Tuning a nanobody against a Streptomyces KOW domain protein

A cysteine sits in a loop at one edge of the binding site, beside strands that carry threonines and leucines. The target is a KOW domain-containing protein from Streptomyces, and the binder is a 116-residue nanobody.

Target sequence: MVGLITAGAVDAHLPLLTRTIQQRHRQVREKDAQRAMAAVPLGARVRINRTAVPQYLRGTTGTVTGFTGRKVEILLDRSHGRCGSCLVRVGPLSVDVLDPG

Starting nanobody: QVQLVESGGGLVQPRGSLRLSCAASGFIFRFIAMSWYRQAPGKEREMVSTIFIRFPGTNYSDSVKGRFTISRDNAKNTVYLHMNSLKPEDTAVYYCNAASSDENPWGQGTQVTVSS

This is the structural model for those sequences.
């Protein structure tokens, strides 16, 4: 497959191949997120890992309070910045379950 | 909009006890959780204890486990923090917070001072 692409043998199909690969990536990520979501129980102690988009959340700890759409709701242990909401939502792949205390 | 009012702070000697109250102006069942946070001078506001409303459970920071107990009285729409074995390190302004998808009200804070 890679050799045919680099040789230009499938140039007329590159838009379709690109869309197909992108769709497969989304499907794989969705399955991984579903597995991760199932592994994060309500009330669990968690750490937000380095994949979280808001950088200020990375490394913080909290407690899982619920699930909304494809996100995990977490009540943070510390208020960051100007005492805004301590309830945040992050993707399940950005959440690491801590040892049960 | 629900308002939270803290009370019960004051000056106490080490190893003493206090009970903080957080009275809500509306039904607390609308919240996911209610929490006590504290902020000492020059430090970030940190969680002390949380009581979950939507499901059973409580959480405590490591620094207060075994000394503090959070509880609620649904009929009074009030959350309590029972603080025992107080230490100078517990000196801070204590804030009540309630969390929901719609609003996250904070109280005005109540000062707790543990003499050294």
């Amino acid at each position: 497959m890679v050799g045919l692409i680099t040789a230009g043998a499938v140039d007329a199909h590159l838009p379709l191949l690109t869309r197909t690969i992108q769709q497969r990536h989304r499907q794989v990520r969705e399955k991984d997120a579903q597995r991760a979501m199932a592994a994060v129980p309500l009330g669990a102690r968690v750490r937000i890992n380095r994949t979280a988009v808001p950088q200020y959340l990375r490394g913080t700890t909290g407690t899982v309070t619920g699930f909304t759409g494809r996100k995990v709701e977490i009540l943070l242990d510390r208020s960051h910045g100007r005492c805004g909401s301590c309830l945040v939502r992050v993707g399940p792949l950005s959440v690491d379950v801590l040892d049960p205390g | 909009q629900v308002q939270l009012v803290e009370s019960g702070g004051g000056l106490v000697q080490p190893r003493g006890s206090l009970r903080l109250s957080c009275a809500a102006s509306g039904f607390i069942f609308r919240f996911i959780a209610m929490s006590w946070y504290r902020q000492a001078p020059g430090k970030e506001r940190e969680m002390v204890s949380t009581i979950f409303i939507r499901f059973p459970g409580t959480n405590y920071s490591d620094s207060v486990k075994g000394r503090f107990t959070i509880s609620r009285d649904n009929a009074k729409n009030t959350v309590y923090l029972h603080m025992n074995s107080l230490k100078p390190e517990d000196t801070a302004v204590y804030y009540c917070n309630a969390a929901s998808s719609d609003e996250n009200p904070w109280g005005q804070g109540t000062q707790v001072t543990v003499s050294s």

Every structure here is generated by computer, and every effect on binding is predicted from those structures rather than measured. Numbering runs sequentially along each chain, without an antibody scheme.

At the start, the binder's framework residues Y37 and W106 rest against that cysteine, target C86, while its CDR2 loop reaches the strands. Each trial makes substitutions in the template, meaning the best binder so far.

Trial 1. Binder I32 in CDR1 rests against target T65. In CDR2, F55 covers target L42, G43 and T65, and N59 hydrogen-bonds to target T63. Is there any binding benefit from I32L, F55R and N59R? Result: None, they are a predicted liability, and the template stays. No reliable pose emerges, so contacts cannot explain the loss.

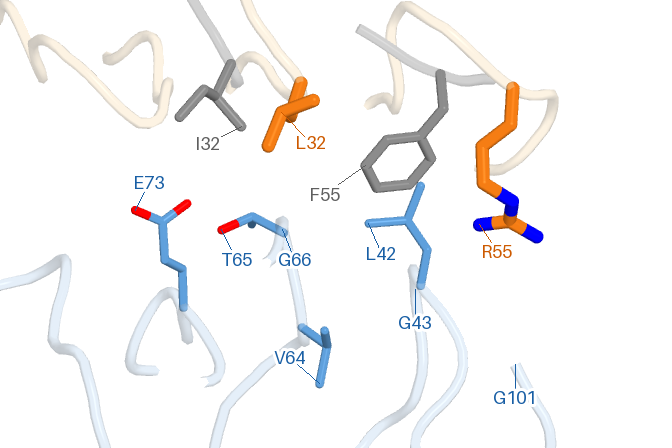
F55R and I32L near target L42, G43 and T65, with old side chains gray, new ones orange and target residues blue. Throughout, dashed lines are the polar contacts of just the one model drawn; the discussion ignores those that don't recur across predictions.

Trial 2. Binder G57 in CDR2 has no stable contact, and A99 in CDR3 only grazes target L75 and L87. Would G57R with A99I be a step backward? Result: No, a predicted step forward, and both enter the template. The pose shifts. R57 hydrogen-bonds to the backbone of target G43 and lies against G101, while I99 meets target T65, L75 and L87. Either could be responsible: arginine can reach exposed backbone, and isoleucine can bury nonpolar surface that alanine leaves open.

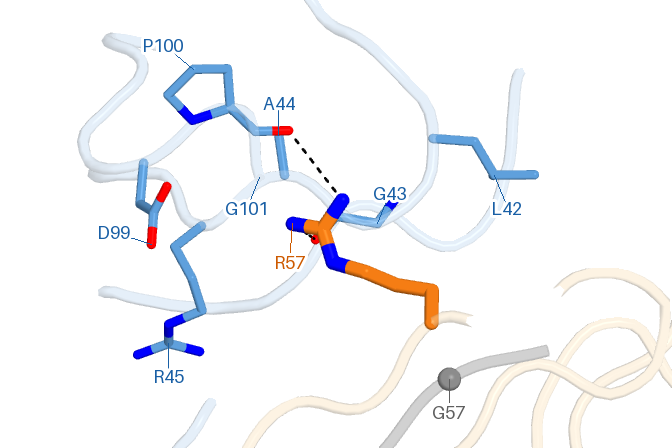
G57R beside target L42, G43 and G101.

Trial 3. Binder I32 now only brushes target T65, and T50 in CDR2 brushes target L75. Can you tell whether I32R with T50L makes the binder less sticky? Result: No, it is predicted to be stickier, and both are kept. R32 hydrogen-bonds to the backbone of target T65 and forms a salt bridge with E73, while L50 settles against target T63. Charge pairing and extra burial may each contribute.

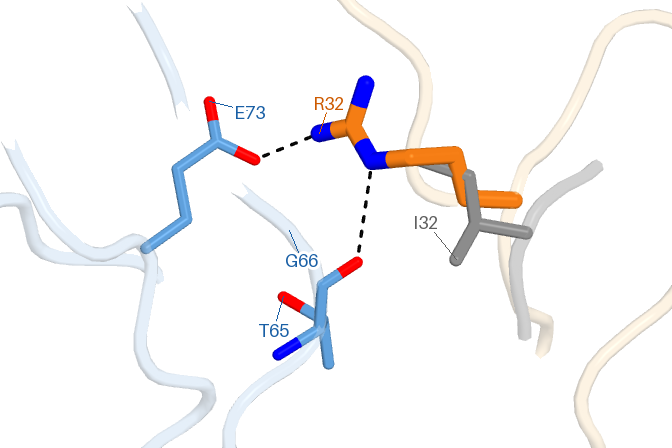
I32R beside target T65, G66 and E73.

Trial 4. Binder F52 in CDR2 covers target L42, G43 and T65, and I99 spans target T65, L75 and L87. Any benefit from F52L with I99R? Result: None, the predicted loss is large, and the template stands. L52 keeps only target L42, R99 keeps only target L87, and binder R32 loses its backbone bond. A smaller side chain at 52 and a charge beside the leucines probably cover this surface poorly.

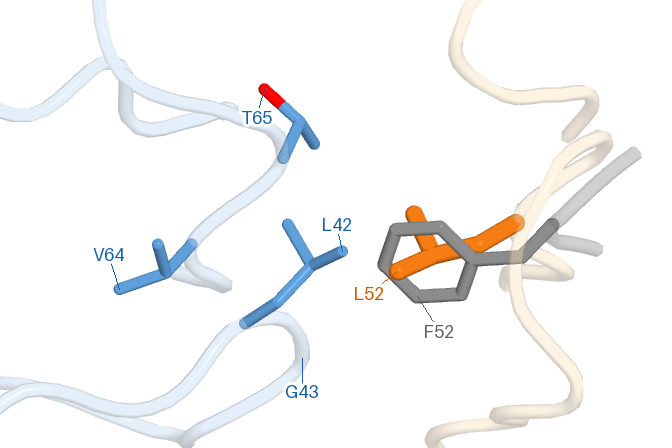
F52L near target L42, G43 and T65.

Trial 5. Binder R32 engages target T65 and E73, R57 bonds to target G43, and I99 lies against target T65 and both leucines. Would R32Y, R57N and I99Y set the binder back? Result: Yes, predicted binding worsens sharply, and all are dropped. The pose is too uncertain to read. Three well-connected side chains change together, so none can be singled out.

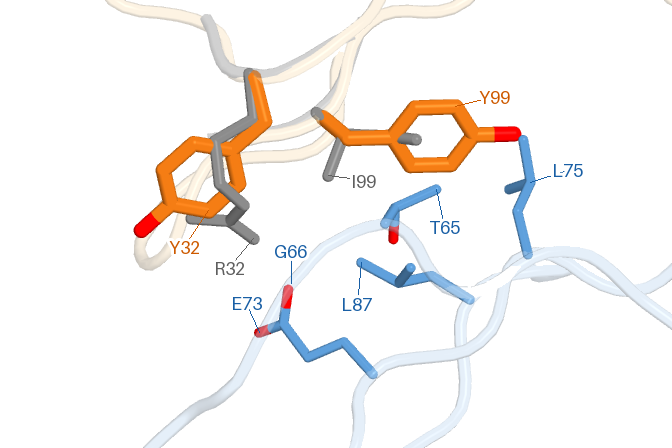
I99Y and R32Y, laid onto the earlier design's pose, near target T65, E73, L75 and L87.

Trial 6. Binder R32 holds target T65 and E73, while N59 lightly touches target G43, R45 and T63. With R32S and N59Q, does the binder become less sticky? Result: Yes, far less in the prediction, so the template stays. Serine cannot form the salt bridge, but without a dependable pose the cause remains open.

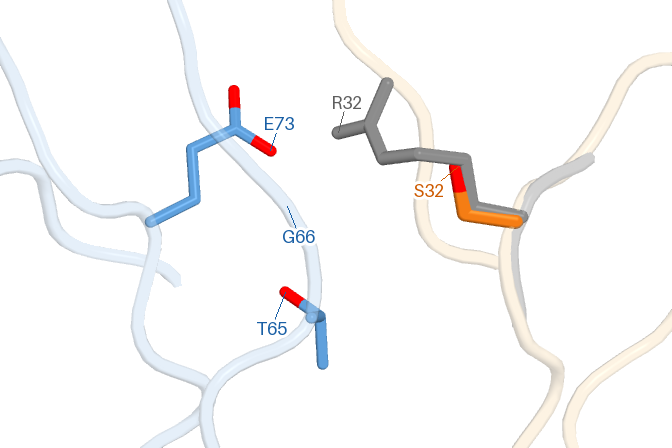
R32S, laid onto the earlier design's pose, near target T65 and E73.

Trial 7. Binder N59 skims target G43, R45 and T63, and N104 in CDR3 leans on target L87. Does binding gain anything from N59E with N104W? Result: No, the pair is a heavy predicted liability and is discarded. No trustworthy pose forms. An acid near target R45 and a large ring near target L87 sound complementary, yet together they bring no reward.

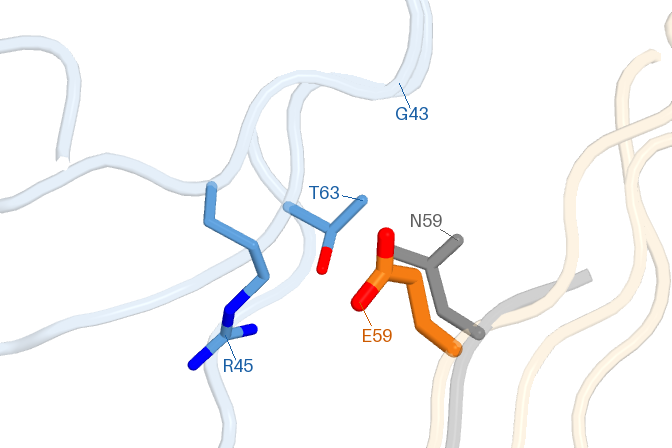
N59E near target G43, R45 and T63.

Trial 8. Binder R32 bonds to the backbone of target T65 and pairs with E73, while R57 bonds to the backbone of target G43. Would R32I with R57F be a step backward? Result: Yes, a long one in the prediction, and neither is kept. I32 only grazes target T65, and F57 finds no lasting partner. Neither side chain can donate a hydrogen bond, so losing both polar links at once is a likely cause.

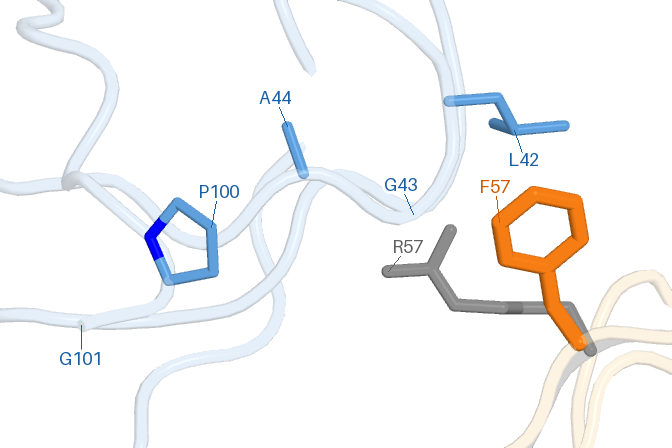
R57F near target L42, G43 and G101.

Trial 9. Binder F55 rests on target L42, and N59 brushes target G43, R45 and T63. Can you say whether F55R with N59R makes the binder less sticky? Result: Yes, it is predicted to be much less sticky, and the template holds. R59 gains a bond to the backbone of target G43, but R55 makes no stable contact, and binder R32 loses both its polar links. Arginines at 55, 57 and 59 may concentrate too much positive charge in one loop.

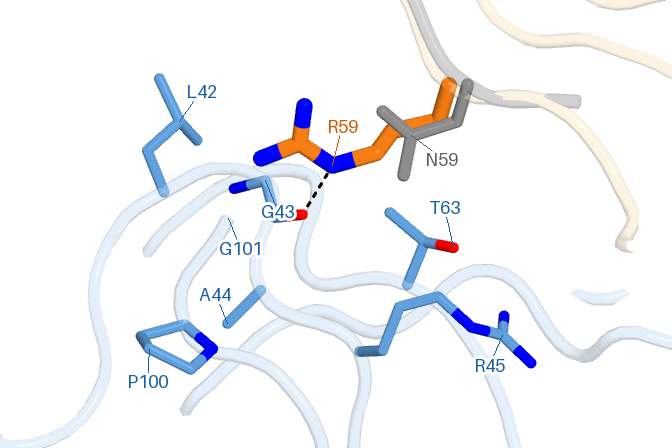
N59R near target G43, R45 and T63.

Trial 10. Binder F29 and R30 in CDR1 have no regular contact with the target, and L50 sits against target T63. Any binding benefit from F29S, R30S and L50V? Result: Yes, a predicted benefit, and all three join the template. The serines make no stable contact, and V50 only skims target T63 and L75. Nearby, binder N59 gains a bond to the backbone of target G43, and R57 touches target G101. The smaller valine may let CDR2 settle, although the serines could also act indirectly.

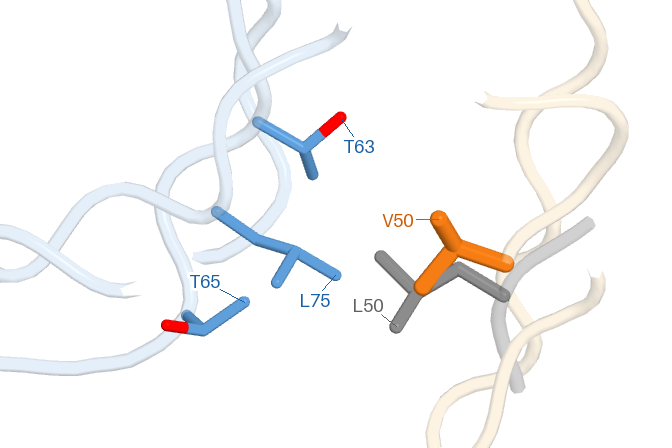
L50V near target T63, T65 and L75.

Trial 11. Binder I99 spans target T65, L75 and L87, and N104 also touches target L87. Would I99Y with N104D be a step backward? Result: Yes, computed binding worsens greatly, and both are dropped. Y99 keeps only target L75, while D104 hydrogen-bonds to target S85. The pose shifts, and binder R32 and Y37 lose their bonds to the target backbone. Tyrosine may fit poorly where isoleucine sat, though the aspartate could share the blame.

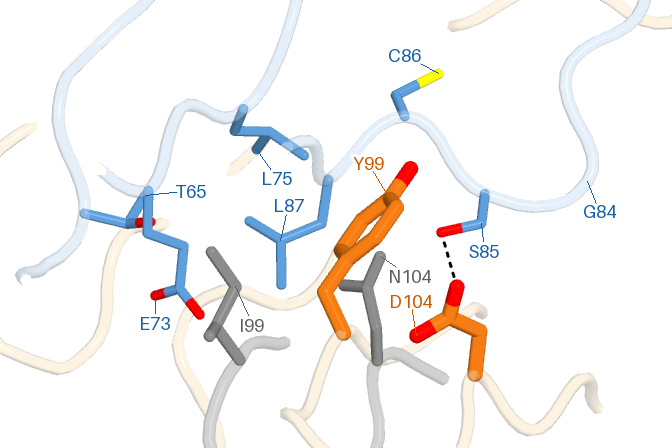
I99Y and N104D near target L75, S85 and L87.

Trial 12. Binder R32 holds target T65 and E73, V50 skims target T63 and L75, and I99 covers target T65 and the leucines. R32I, V50T and I99A restore three starting residues. Does the binder become less sticky? Result: Yes, far less by prediction, so the template stays. I32 reaches target T65 and L87, but T50 and A99 make only glancing contacts. Salt bridges to target E73 and R78 disappear, the latter from binder E46. Lost burial and lost charge pairing probably add up.

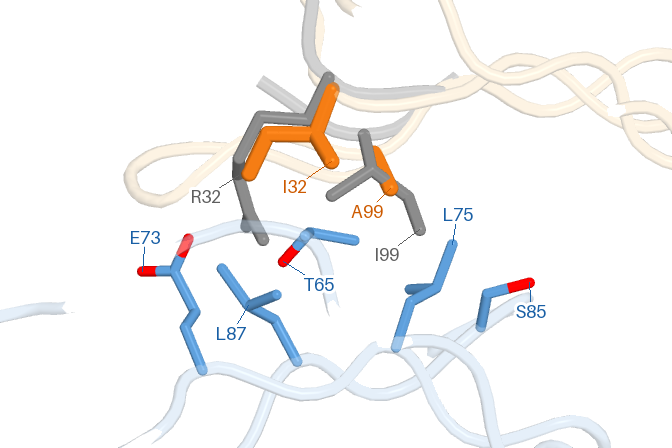
R32I and I99A near target T65, E73, L75 and L87, with the old binder laid onto the new pose.

Trial 13. Binder S35 in CDR1 grazes target L75, and F52 covers target G43, T63 and T65. Binder N59 bonds to target T63 and the G43 backbone while leaning on target R45. Any benefit from S35T, F52Y and N59D? Result: None, they are a serious predicted liability and are set aside. In a shifted pose, T35 brushes target R78, Y52 keeps target T63 and T65, and D59 disengages. Aspartate lacks asparagine's hydrogen-bond donor, which may contribute, as may the loss of backbone bonds from binder R32 and Y37.

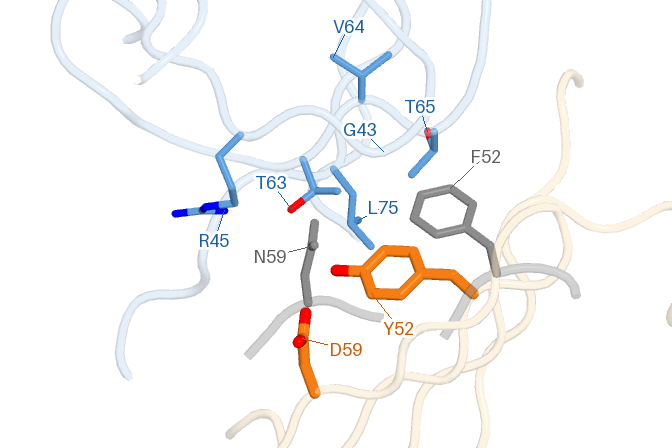
F52Y and N59D near target G43, R45, T63 and T65.

Trial 14. Binder S35 lightly touches target L75, and N59 engages target G43, R45 and T63. Would S35P with N59S set the binder back? Result: Yes, predicted binding falls steeply, and the template stands. P35 presses against target L75, but S59 loses contact, and binder I99 lets go of target T65. Serine may be too short, and proline may disturb the nanobody's own strand.

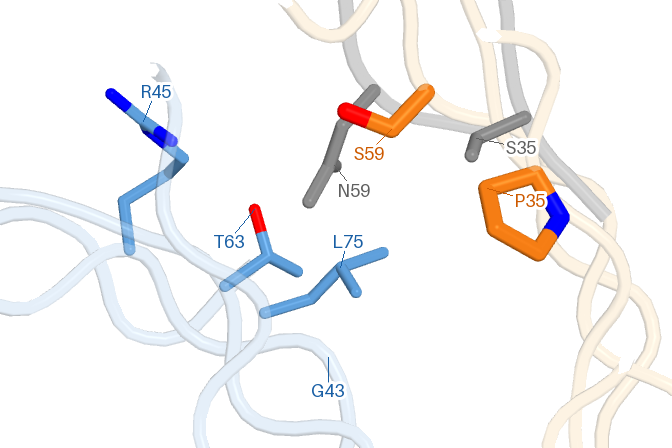
N59S and S35P near target G43, R45, T63 and L75.

Trial 15. Binder N59 bonds to target G43 and T63 and touches target R45, while S101 in CDR3 has no stable contact. With N59Y and S101R, can you tell whether the binder becomes less sticky? Result: No, it is predicted to be about equally sticky, and the template is retained. R101 stays unengaged. Y59 gives up both hydrogen bonds but lies against target R45, so a ring against that arginine may compensate.

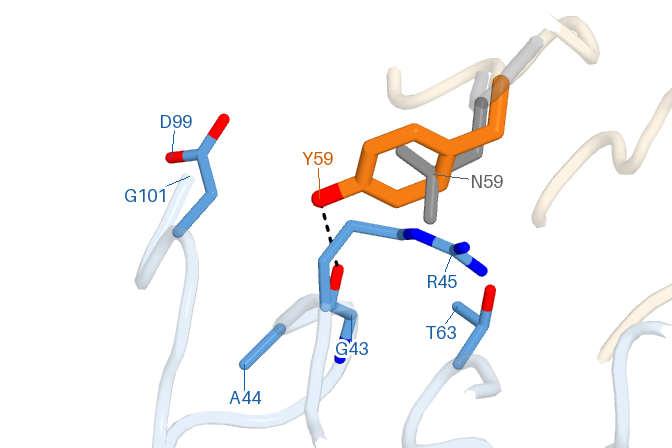
N59Y near target G43, R45 and T63.

Trial 16. Binder R32 engages target T65 and E73, F55 rests on target L42, and N97 at the base of CDR3 grazes target L75. Any benefit from R32V, F55I and N97T? Result: Neither benefit nor harm is predicted, so the template stays. V32 brushes target L42 and T65, I55 keeps target L42, and T97 loses touch. The salt bridge to target E73 is apparently dispensable in this combination, and the contacts do not show what makes up for it.

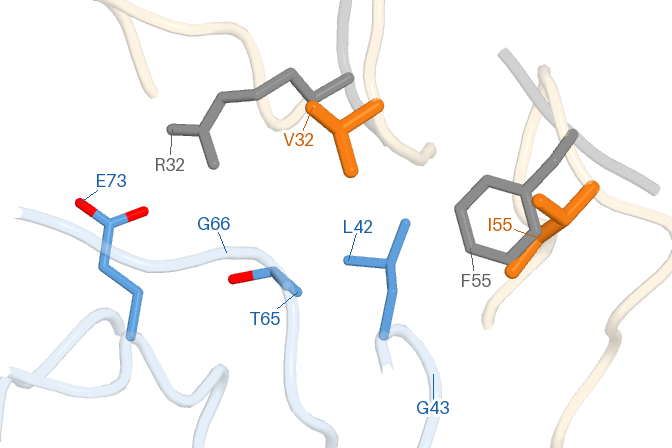
R32V and F55I near target L42, T65 and E73.

Trial 17. Binder S35 skims target L75, and F52 lies across target G43, T63 and T65. Would S35I with F52Y be a step backward? Result: No, the prediction is more like standing still, and neither is adopted. I35 grazes target T65 and L75, while Y52 hydrogen-bonds to target T65 and reaches L87. The pose is different, so this does not show that tyrosine suits the template's arrangement.

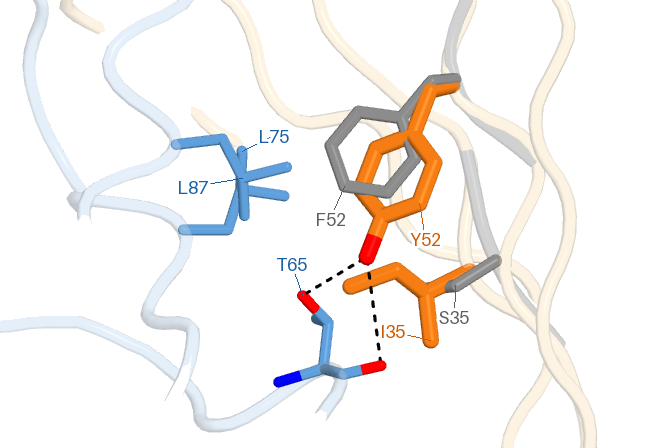
F52Y and S35I near target T65, L75 and L87, with the old binder laid onto the new pose.

Trial 18. Binder R32 holds target T65 and E73, F55 touches target L42, and R57 engages target G43 and G101. Do R32E, F55W and R57K make the binder less sticky? Result: Yes, much less in the prediction, and they are dropped. The binder docks differently: E32 pairs with target R78, W55 meets target L87, and K57 pairs with target E73 but sits close to the positive target R89. Repulsion between E32 and target E73 may disfavor the earlier pose.

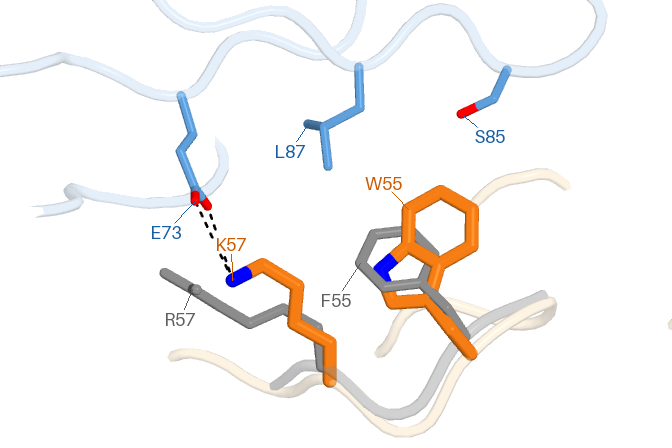
R57K and F55W near target E73, S85 and L87, with the old binder laid onto the new pose.

The best design is the template from trial 10, carrying F29S, R30S, I32R, T50V, G57R and A99I. Its predicted binding is far better than the start's, with moderate confidence in the modelled interface.

Final nanobody: QVQLVESGGGLVQPRGSLRLSCAASGFISSFRAMSWYRQAPGKEREMVSVIFIRFPRTNYSDSVKGRFTISRDNAKNTVYLHMNSLKPEDTAVYYCNAISSDENPWGQGTQVTVSS

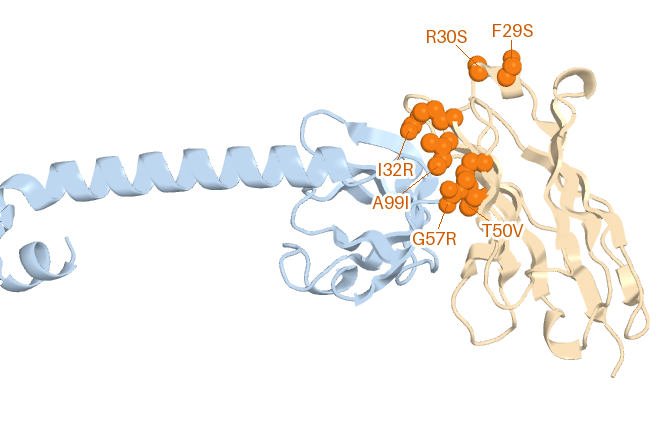
The whole final complex, with the target pale blue, the binder pale orange and side chains that differ from the start as orange spheres.

What does this target want? The predictions favor a branched nonpolar side chain, isoleucine, at binder 99 against target T65, L75 and L87. They favor phenylalanine at 52 over the target's threonines, and a nonpolar residue at 55 against target L42. Around this core, they favor arginine at 57 for the backbone of target G43 and arginine at 32 for target T65 and E73, although valine at 32 holds level in one combination. Position 59 suits asparagine, with tyrosine apparently tolerated. Valine at 50 and serines at 29 and 30 help as a group.

The framework, whose contacts here go untested by substitution, supplies the other half of the interface. Binder Y37 and W106 meet target C86, binder E46 pairs with target R78, and binder R45 and M47 bond backbone to backbone with target S79 and D77.

The predictions argue against replacing both arginines at 32 and 57, crowding more arginines into CDR2, putting an acid at 59, or exchanging I99 for alanine, arginine or tyrosine. Every trial combines substitutions, so each preference is an inference about a position among its neighbors.